# Minibinder design against a Paraburkholderia DUF4148 domain-containing protein

Target sequence: MQRQSIKTASLSFGVALVVATSAHAAPDYADLACQAEAHSAQAIARDRDAGVSKESELRKIMLESEQMPYETAMRARAELPAFVNGLYGKYANVPATDVYPKYLAYCRGQLAKGRGAQ

Starting binder sequence: MSEEEREIEEAIREVREIIAELTFLLYIMLFPVGTSVNGKASEEEREFAREMKKAIKPLKEMLKELKRMREELR

Here is the predicted structure of the unmutated complex.
Amino acid sequence: MQRQSIKTASLSFGVALVVATSAHAAPDYADLACQAEAHSAQAIARDRDAGVSKESELRKIMLESEQMPYETAMRARAELPAFVNGLYGKYANVPATDVYPKYLAYCRGQLAKGRGAQ
Amino acid sequence: MSEEEREIEEAIREVREIIAELTFLLYIMLFPVGTSVNGKASEEEREFAREMKKAIKPLKEMLKELKRMREELR
């Protein structure tokens, strides 16, 4: 009875992913997270560069989070304000067109440090 | 709990966490775009969203299989 278990090798998450990826490379989920965050940061920076106040941007996040599932909304309200505060404060001089590539490079650099020799 | 049951429970938890993370990232990418002054997702953003949805689907199927395996342990 091994057809659906993909052999006994599927007993752990790491082994299950290896079986799923032995025919094709699995997505790099951590890199996908970097890309998603970079897109989000650039969207916020586009609002900033269009003249949206910091306070109005924070209010938009709160209103839009009401349309998300509960746990997603909680994380958005915990995490997106930090992007807003940074983009309107310390990184206010970074134009929106530069935000995506700069955040992506930073995020990938942090990911490489967590993976050791990368 | 047997070692096999423990490994399956760990795998379920890990897969569920990855699904939850990808789902969260999909929402935060799409919703900030929807709050933008211009109000439109770019084609790059829409294509990335489709890629994330494609990555989530096989994880959901794996989660179903792991749950089935758990039910079969006695």

Every structure and outcome described here reflects how a prediction model saw the interface, and none was measured in a laboratory.

## Trial 1: M29F

Replacing Met29 with phenylalanine in the binder's first helix left predicted binding about the same. Methionine had rested against the target's His39, and the aromatic ring did likewise. Either a flexible or a rigid hydrophobic side chain apparently served to cover that histidine. The starting design remained the current lead.

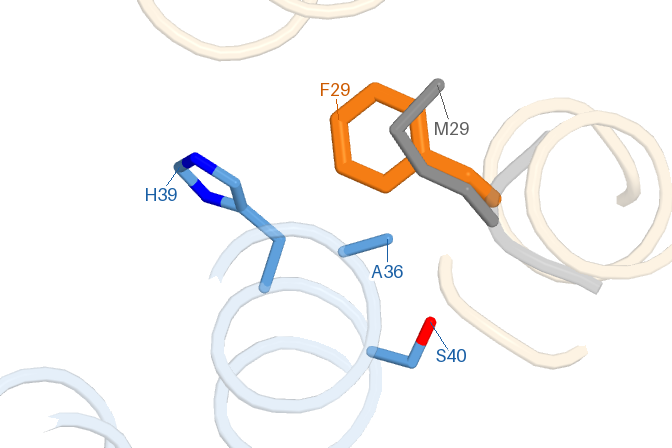
M29F is shown beside the target's Ala36, His39 and Ser40, with the old side chain in gray, the new one in orange and target residues in blue. Only one of the repeated predictions is pictured each time, with dashes for its possible hydrogen bonds; only those that persist from model to model count as bonds in the text.

## Trial 2: M69H

With M69H, in the second helix, the binder performed about as well in silico as the current lead. Neither methionine nor histidine made lasting contact with the target. The pose did move: the binder's Val33 reached the target's Ile61, while the binder's Phe31 left the target's Glu64. Those changes may have offset each other, and the replacement was not kept.

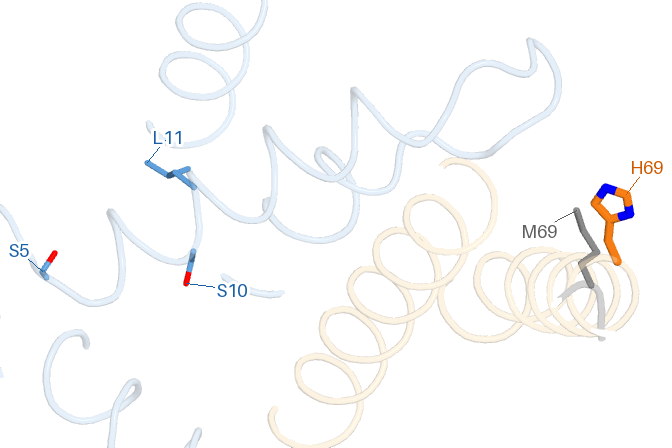
M69H is shown with the target's Ser5, Ser10 and Leu11.

## Trial 3: A11N+F48M+E65T

The combination A11N+F48M+E65T was expected to be a much weaker binder, and the model could not place it reliably on the target. In the current lead, the binder's Ala11 and Glu65 had no consistent partners across the interface. Phe48, in its second helix, lay against Leu32, Gln35, Ala36 and His39 along a target helix.

Losing that broad ring was a plausible cause, since methionine offers a narrower, more mobile surface. However, asparagine and threonine also favor helices less than the residues they replaced, so the loss could not be assigned to one position. All three were discarded.

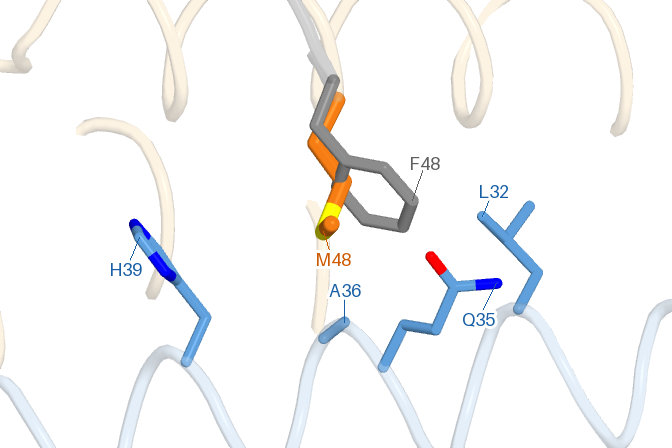
F48M is shown against the target's Leu32, Gln35, Ala36 and His39.

## Trial 4: E21P+F48L+E65V

Predicted binding was weaker with E21P+F48L+E65V, and no dependable pose emerged. The binder's Glu21, in the first helix, had formed a salt bridge with the target's Arg75. Proline removed the charge and lacks the backbone NH needed for regular helical hydrogen bonding. Leucine at binder position 48 offered less surface than phenylalanine to the target patch around Ala36, and valine put a poor helix former at the noncontacting position 65. Any of these could have contributed, and the current lead was unchanged.

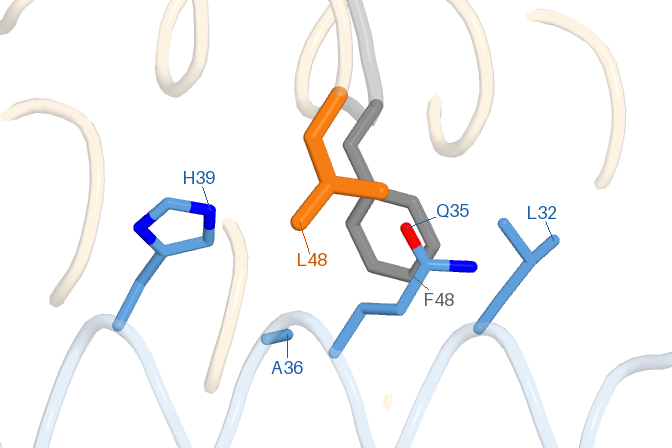
F48L is shown against the target's Leu32, Gln35, Ala36 and His39.

## Trial 5: E14R+Y27H+L59I

E14R+Y27H+L59I underperformed the current lead in silico, leaving the binding position uncertain. The binder's Tyr27, in the first helix, had covered the target's Met68, Pro69 and Thr72, and its Leu59, in the second, had leaned on the target's Tyr29. Histidine is smaller and more polar than tyrosine, while isoleucine branches closer to the backbone than leucine. E14R reversed a charge at a position with no regular target contact. Without a reliable pose these effects could not be separated, and the set was dropped.

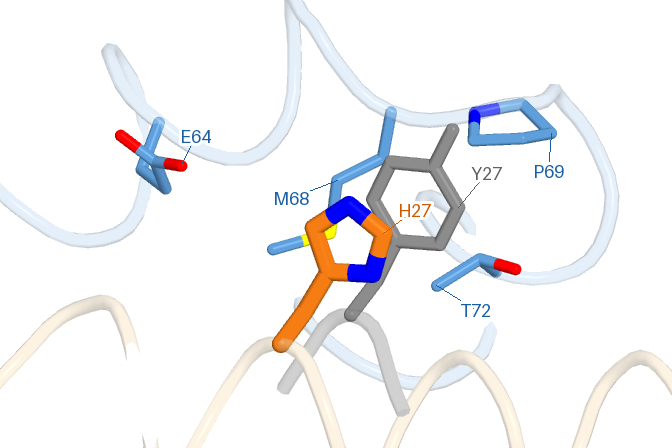
Y27H is shown with the target's Glu64, Met68, Pro69 and Thr72.

## Trial 6: Y27I

On its own, Y27I was predicted to stabilize the complex. Isoleucine kept the contacts with the target's Met68 and Thr72 but gave up Pro69. The binder also settled differently, bringing its Leu25 against the target's Glu37, its Glu51 against Leu32 and its Ala55 against Tyr29.

The benefit may therefore have come from a smaller side chain allowing both helices to seat better, even though position 27 itself touched less of the target. This design became the current lead.

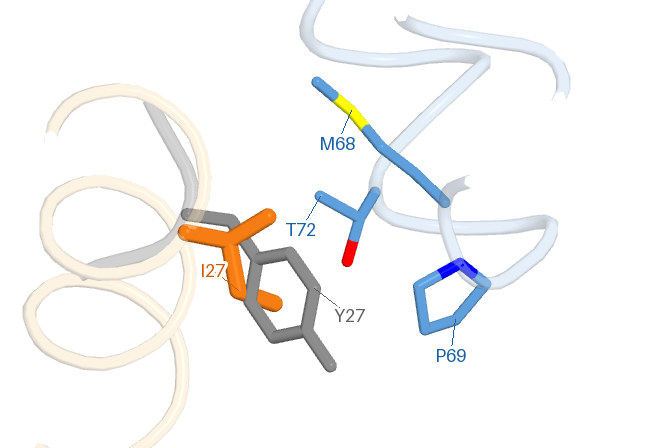
Y27I is shown with the target's Met68, Pro69 and Thr72.

## Trial 7: E21A

E21A was expected to hurt binding severely. The binder's Glu21 had paired with the target's Arg75 while lying close to the like-charged Glu37. Alanine removed that possible repulsion, but it also lost the salt bridge and only grazed the arginine. As the pose moved, the binder's Ile18 came away from the target's Tyr29, and its Glu51 from Leu32. The charge pair seemed to be worth considerably more than relief from the neighboring acid, and Glu21 stayed.

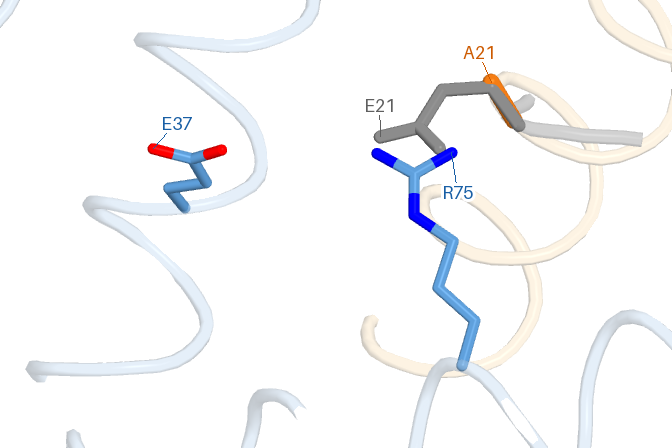
E21A is shown with the target's Glu37 and Arg75.

## Trial 8: M62A

Predicted binding was stronger with M62A, in the second helix. Methionine had found no stable partner, whereas alanine sat against the target's Leu17. Further contacts appeared along the binder's first helix: Ala11 met the target's Phe13, Glu14 hydrogen-bonded to Ser12, and Val15 met Gly14. Meanwhile the binder's Glu51 and Ala55 lost their contacts with the target's Leu32 and Tyr29, respectively.

Removing the long side chain probably made room for the target's largely hydrophobic N-terminal segment to lie along the binder. The design carrying Y27I+M62A became the current lead.

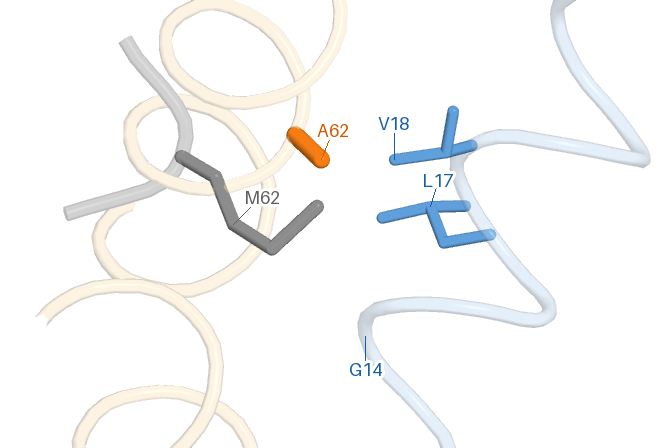
M62A is shown with the target's Gly14, Leu17 and Val18.

## Trial 9: L59K

L59K was predicted to destabilize the complex greatly. The binder's Leu59 had supplied a nonpolar surface for the target's Tyr29 ring. Lysine instead lay against the target's Ser22 and hydrogen-bonded to its backbone.

The pose changed, and the binder's Ala11, Glu14 and Val15 lost their newly acquired hold on target residues 12 to 14. Fresh contacts from the binder's Leu25, Ile28 and Phe31 did not compensate. A charged side chain appeared poorly suited to this hydrophobic site, so leucine was retained.

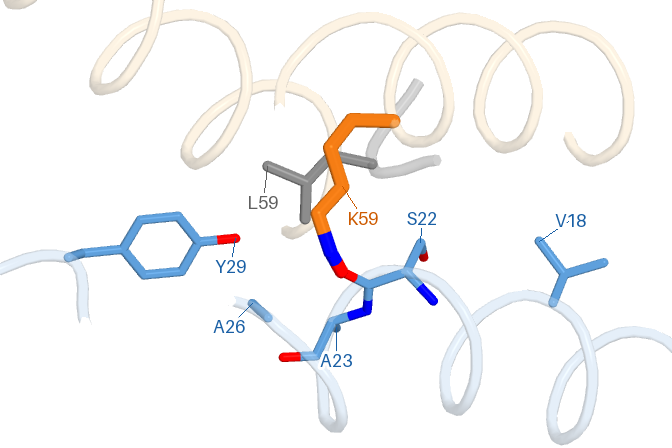
L59K is shown with the target's Val18, Ser22, Ala23, Ala26 and Tyr29.

## Trial 10: E44H

The E44H variant, altered in the second helix, was expected to be a far weaker binder and had no well-defined pose. In the current lead, the binder's Glu44 formed a salt bridge with the target's Arg46. Histidine is mostly uncharged at neutral pH and cannot supply the same attraction. Loss of that pairing was a likely explanation, although no reliable structure was available to confirm it. The replacement was set aside.

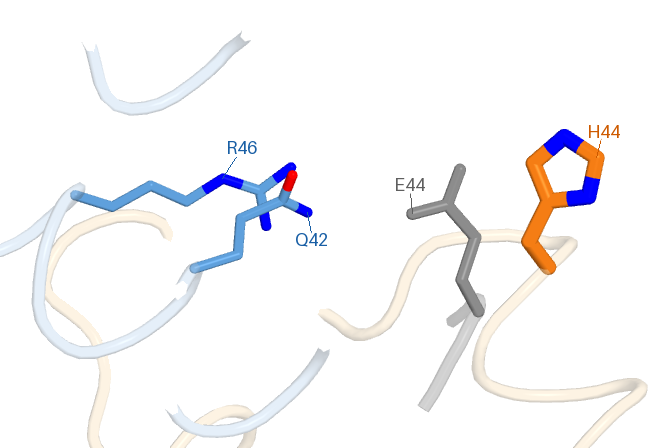
E44H is shown with the target's Gln42 and Arg46.

## Trial 11: L25M+F48W+A62G

L25M+F48W+A62G underperformed by a wide margin in silico, with no trustworthy placement on the target. All three binder positions had been in contact: Leu25 with the target's Ala33, Ala36 and Glu37, Phe48 with the patch from Leu32 to His39, and Ala62 with Leu17.

Methionine added flexibility, tryptophan added bulk, and glycine removed a methyl group while probably loosening the helix. Every design that replaced Phe48 had fared worse, but each carried other replacements, so the case for phenylalanine was only suggestive. The current lead stood.

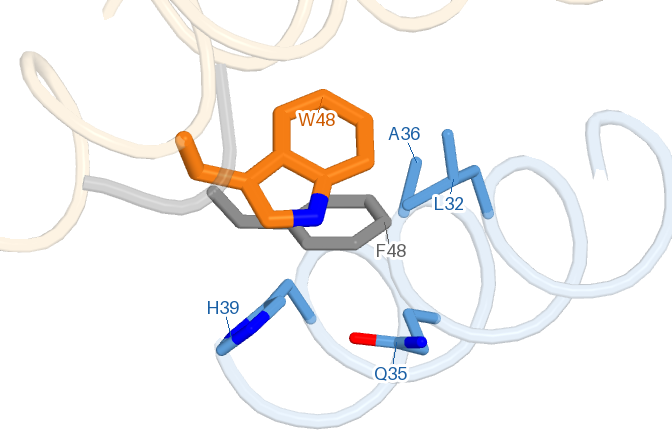
F48W is shown against the target's Leu32, Gln35, Ala36 and His39.

## Trial 12: E21L

With E21L, predicted binding was much weaker. In the current lead, the binder's Glu21 formed salt bridges with the target's Arg3 and Arg75 and also touched Ile6. Leucine still reached Ile6 and Arg75, but could offer no charge pairing. The binder's Ile18 and Leu22 lost contact with the target's Ile6, and gains at the binder's Phe31 and Ala55 did not make up the difference.

Together with E21A, this suggested that the position needed a negative charge, because neither a small nor a large nonpolar residue could stand in. Glu21 was kept.

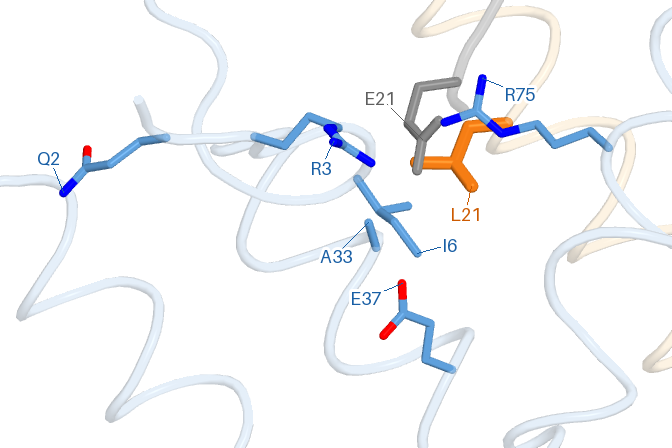
E21L is shown with the target's Gln2, Arg3, Ile6, Ala33, Glu37 and Arg75.

## Trial 13: I28F

I28F, in the first helix, was expected to hurt binding substantially. The binder's Ile28 had nestled against the target's Leu80. Phenylalanine kept that contact, extended to Glu37, Ser40 and Glu79, and gained a backbone hydrogen bond with Ser40.

Yet the binder shifted, and its Ala11, Glu14 and Val15 let go of the target's N-terminal segment, as they had with L59K. The ring may have been too bulky to fit without displacing the helix, so richer local contacts came at a cost elsewhere. Ile28 remained in the current lead.

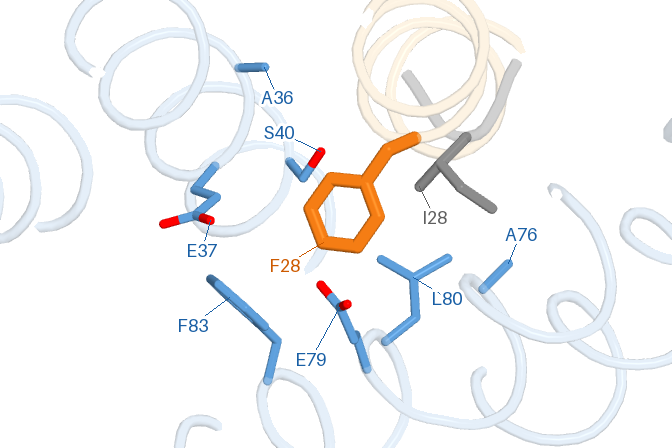
I28F is shown with the target's Ala36, Glu37, Ser40, Ala76, Glu79, Leu80 and Phe83.

## Trial 14: I27H+P32L+T35S

I27H+P32L+T35S, all in the later part of the first helix, greatly outperformed the current lead in silico. The binder's Pro32 had only brushed the target's Lys60 and Glu64, whereas leucine settled against Ser40, Ile44 and Ile61. Ser35 preserved the hydrogen bond that Thr35 had made to the target's Lys60, adding a backbone hydrogen bond and close packing. His27 made only glancing contact with the target's Met68 and Thr72, less than isoleucine had.

Nearby, the binder's Ile28 gained the target's Met68, and its Phe31 gained Ile61 and Glu64. The binder's Glu21 lost its bridge to Arg3, and its Leu25 and Met52 left the target's Ala36.

Exchanging a helix-disrupting proline for a leucine that reached a hydrophobic patch was an appealing explanation, but no variant isolated it. Histidine at position 27, part of a poorer design in trial 5, was at least tolerated here. All three replacements entered the current lead.

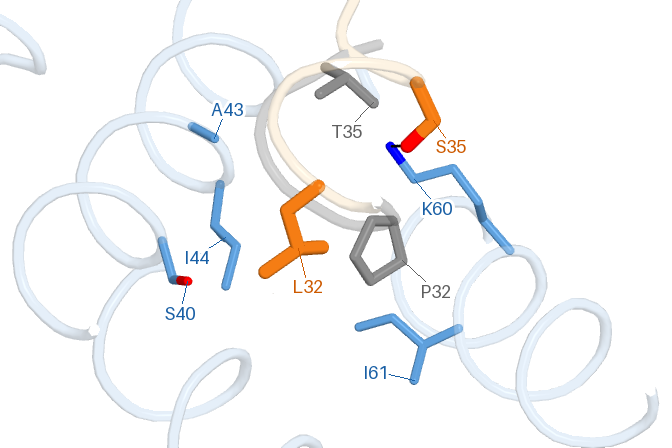
P32L and T35S are shown with the target's Ser40, Ala43, Ile44, Lys60 and Ile61, with the old binder laid onto the new pose.

## Trial 15: N38R

N38R, in the loop between the binder's helices, made little difference to predicted binding. Asparagine had no persistent target contact. Arginine lay against the target's Arg46, which brought positive charges close together. The added packing and the repulsion may have cancelled, and the replacement was not adopted.

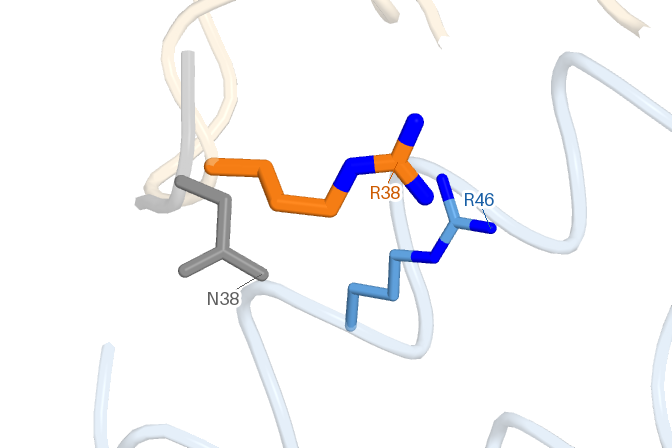
N38R is shown beside the target's Arg46.

## Trial 16: F24Y+H27I+E51K

F24Y+H27I+E51K was expected to bind about as strongly as the current lead. The binder's Tyr24 covered the target's Thr72, Arg75 and Ala76 just as phenylalanine had. Ile27 rested on the target's Thr72, which histidine had hardly touched. Lys51, in the second helix, met the target's Leu32 as glutamate had, perhaps because both have a nonpolar stem. Unless opposing effects cancelled, these positions had some latitude, and His27 was not essential. The current lead was retained.

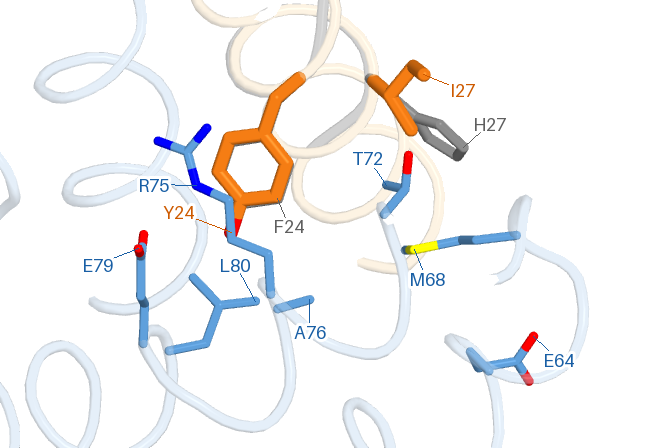
F24Y and H27I are shown with the target's Glu64, Met68, Thr72, Arg75, Ala76, Glu79 and Leu80.

## The final design

The best design was the one from trial 14, which differed from the start by Y27H+P32L+T35S+M62A. Its predicted binding was much stronger than that of the starting binder, and its interface was modelled with confidence.

Final binder sequence: MSEEEREIEEAIREVREIIAELTFLLHIMLFLVGSSVNGKASEEEREFAREMKKAIKPLKEALKELKRMREELR

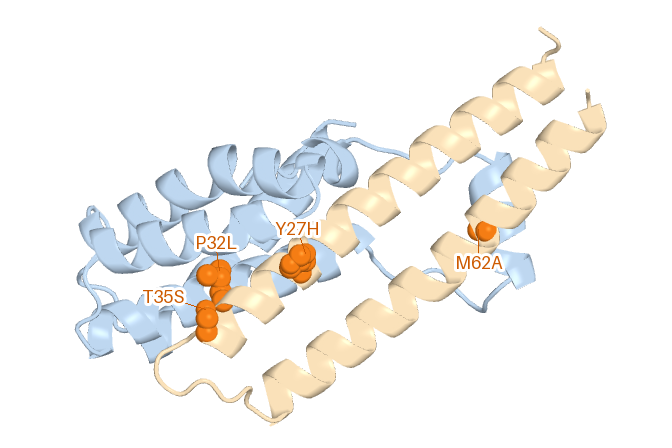
The whole final complex is shown with the target in pale blue, the binder in pale orange and the side chains that differ from the start as orange spheres.

## What this target wants from a binder

The predictions favored a broad hydrophobic face supported by well-placed acidic residues. The clearest single-position evidence supported glutamate at binder position 21 for the target's Arg75, leucine at 59 for Tyr29, isoleucine at 28 for Leu80, and a small alanine at 62 beside the target's N-terminal segment. Glutamate was also favored at binder position 44, although in the final model it was the neighboring Glu45 that paired with the target's Arg46.

With less certainty, because they were changed only in groups, the predictions favored the binder's Phe48 over the target's Leu32 to His39 patch, its Leu25 against Ala33, its Leu32 against Ile44 and Ile61, and its Ser35 hydrogen-bonded to Lys60. Binder position 24 accepted phenylalanine or tyrosine, and 29 accepted methionine or phenylalanine. At 27, isoleucine did better than tyrosine, and histidine was compatible with the best design.

The changes to avoid, according to the predictions, were removing the negative charge at binder positions 21 or 44, putting lysine at 59, and enlarging 28 to phenylalanine. New contacts at one position were a poor guide when the rest of the binder had to move and give up its hold elsewhere.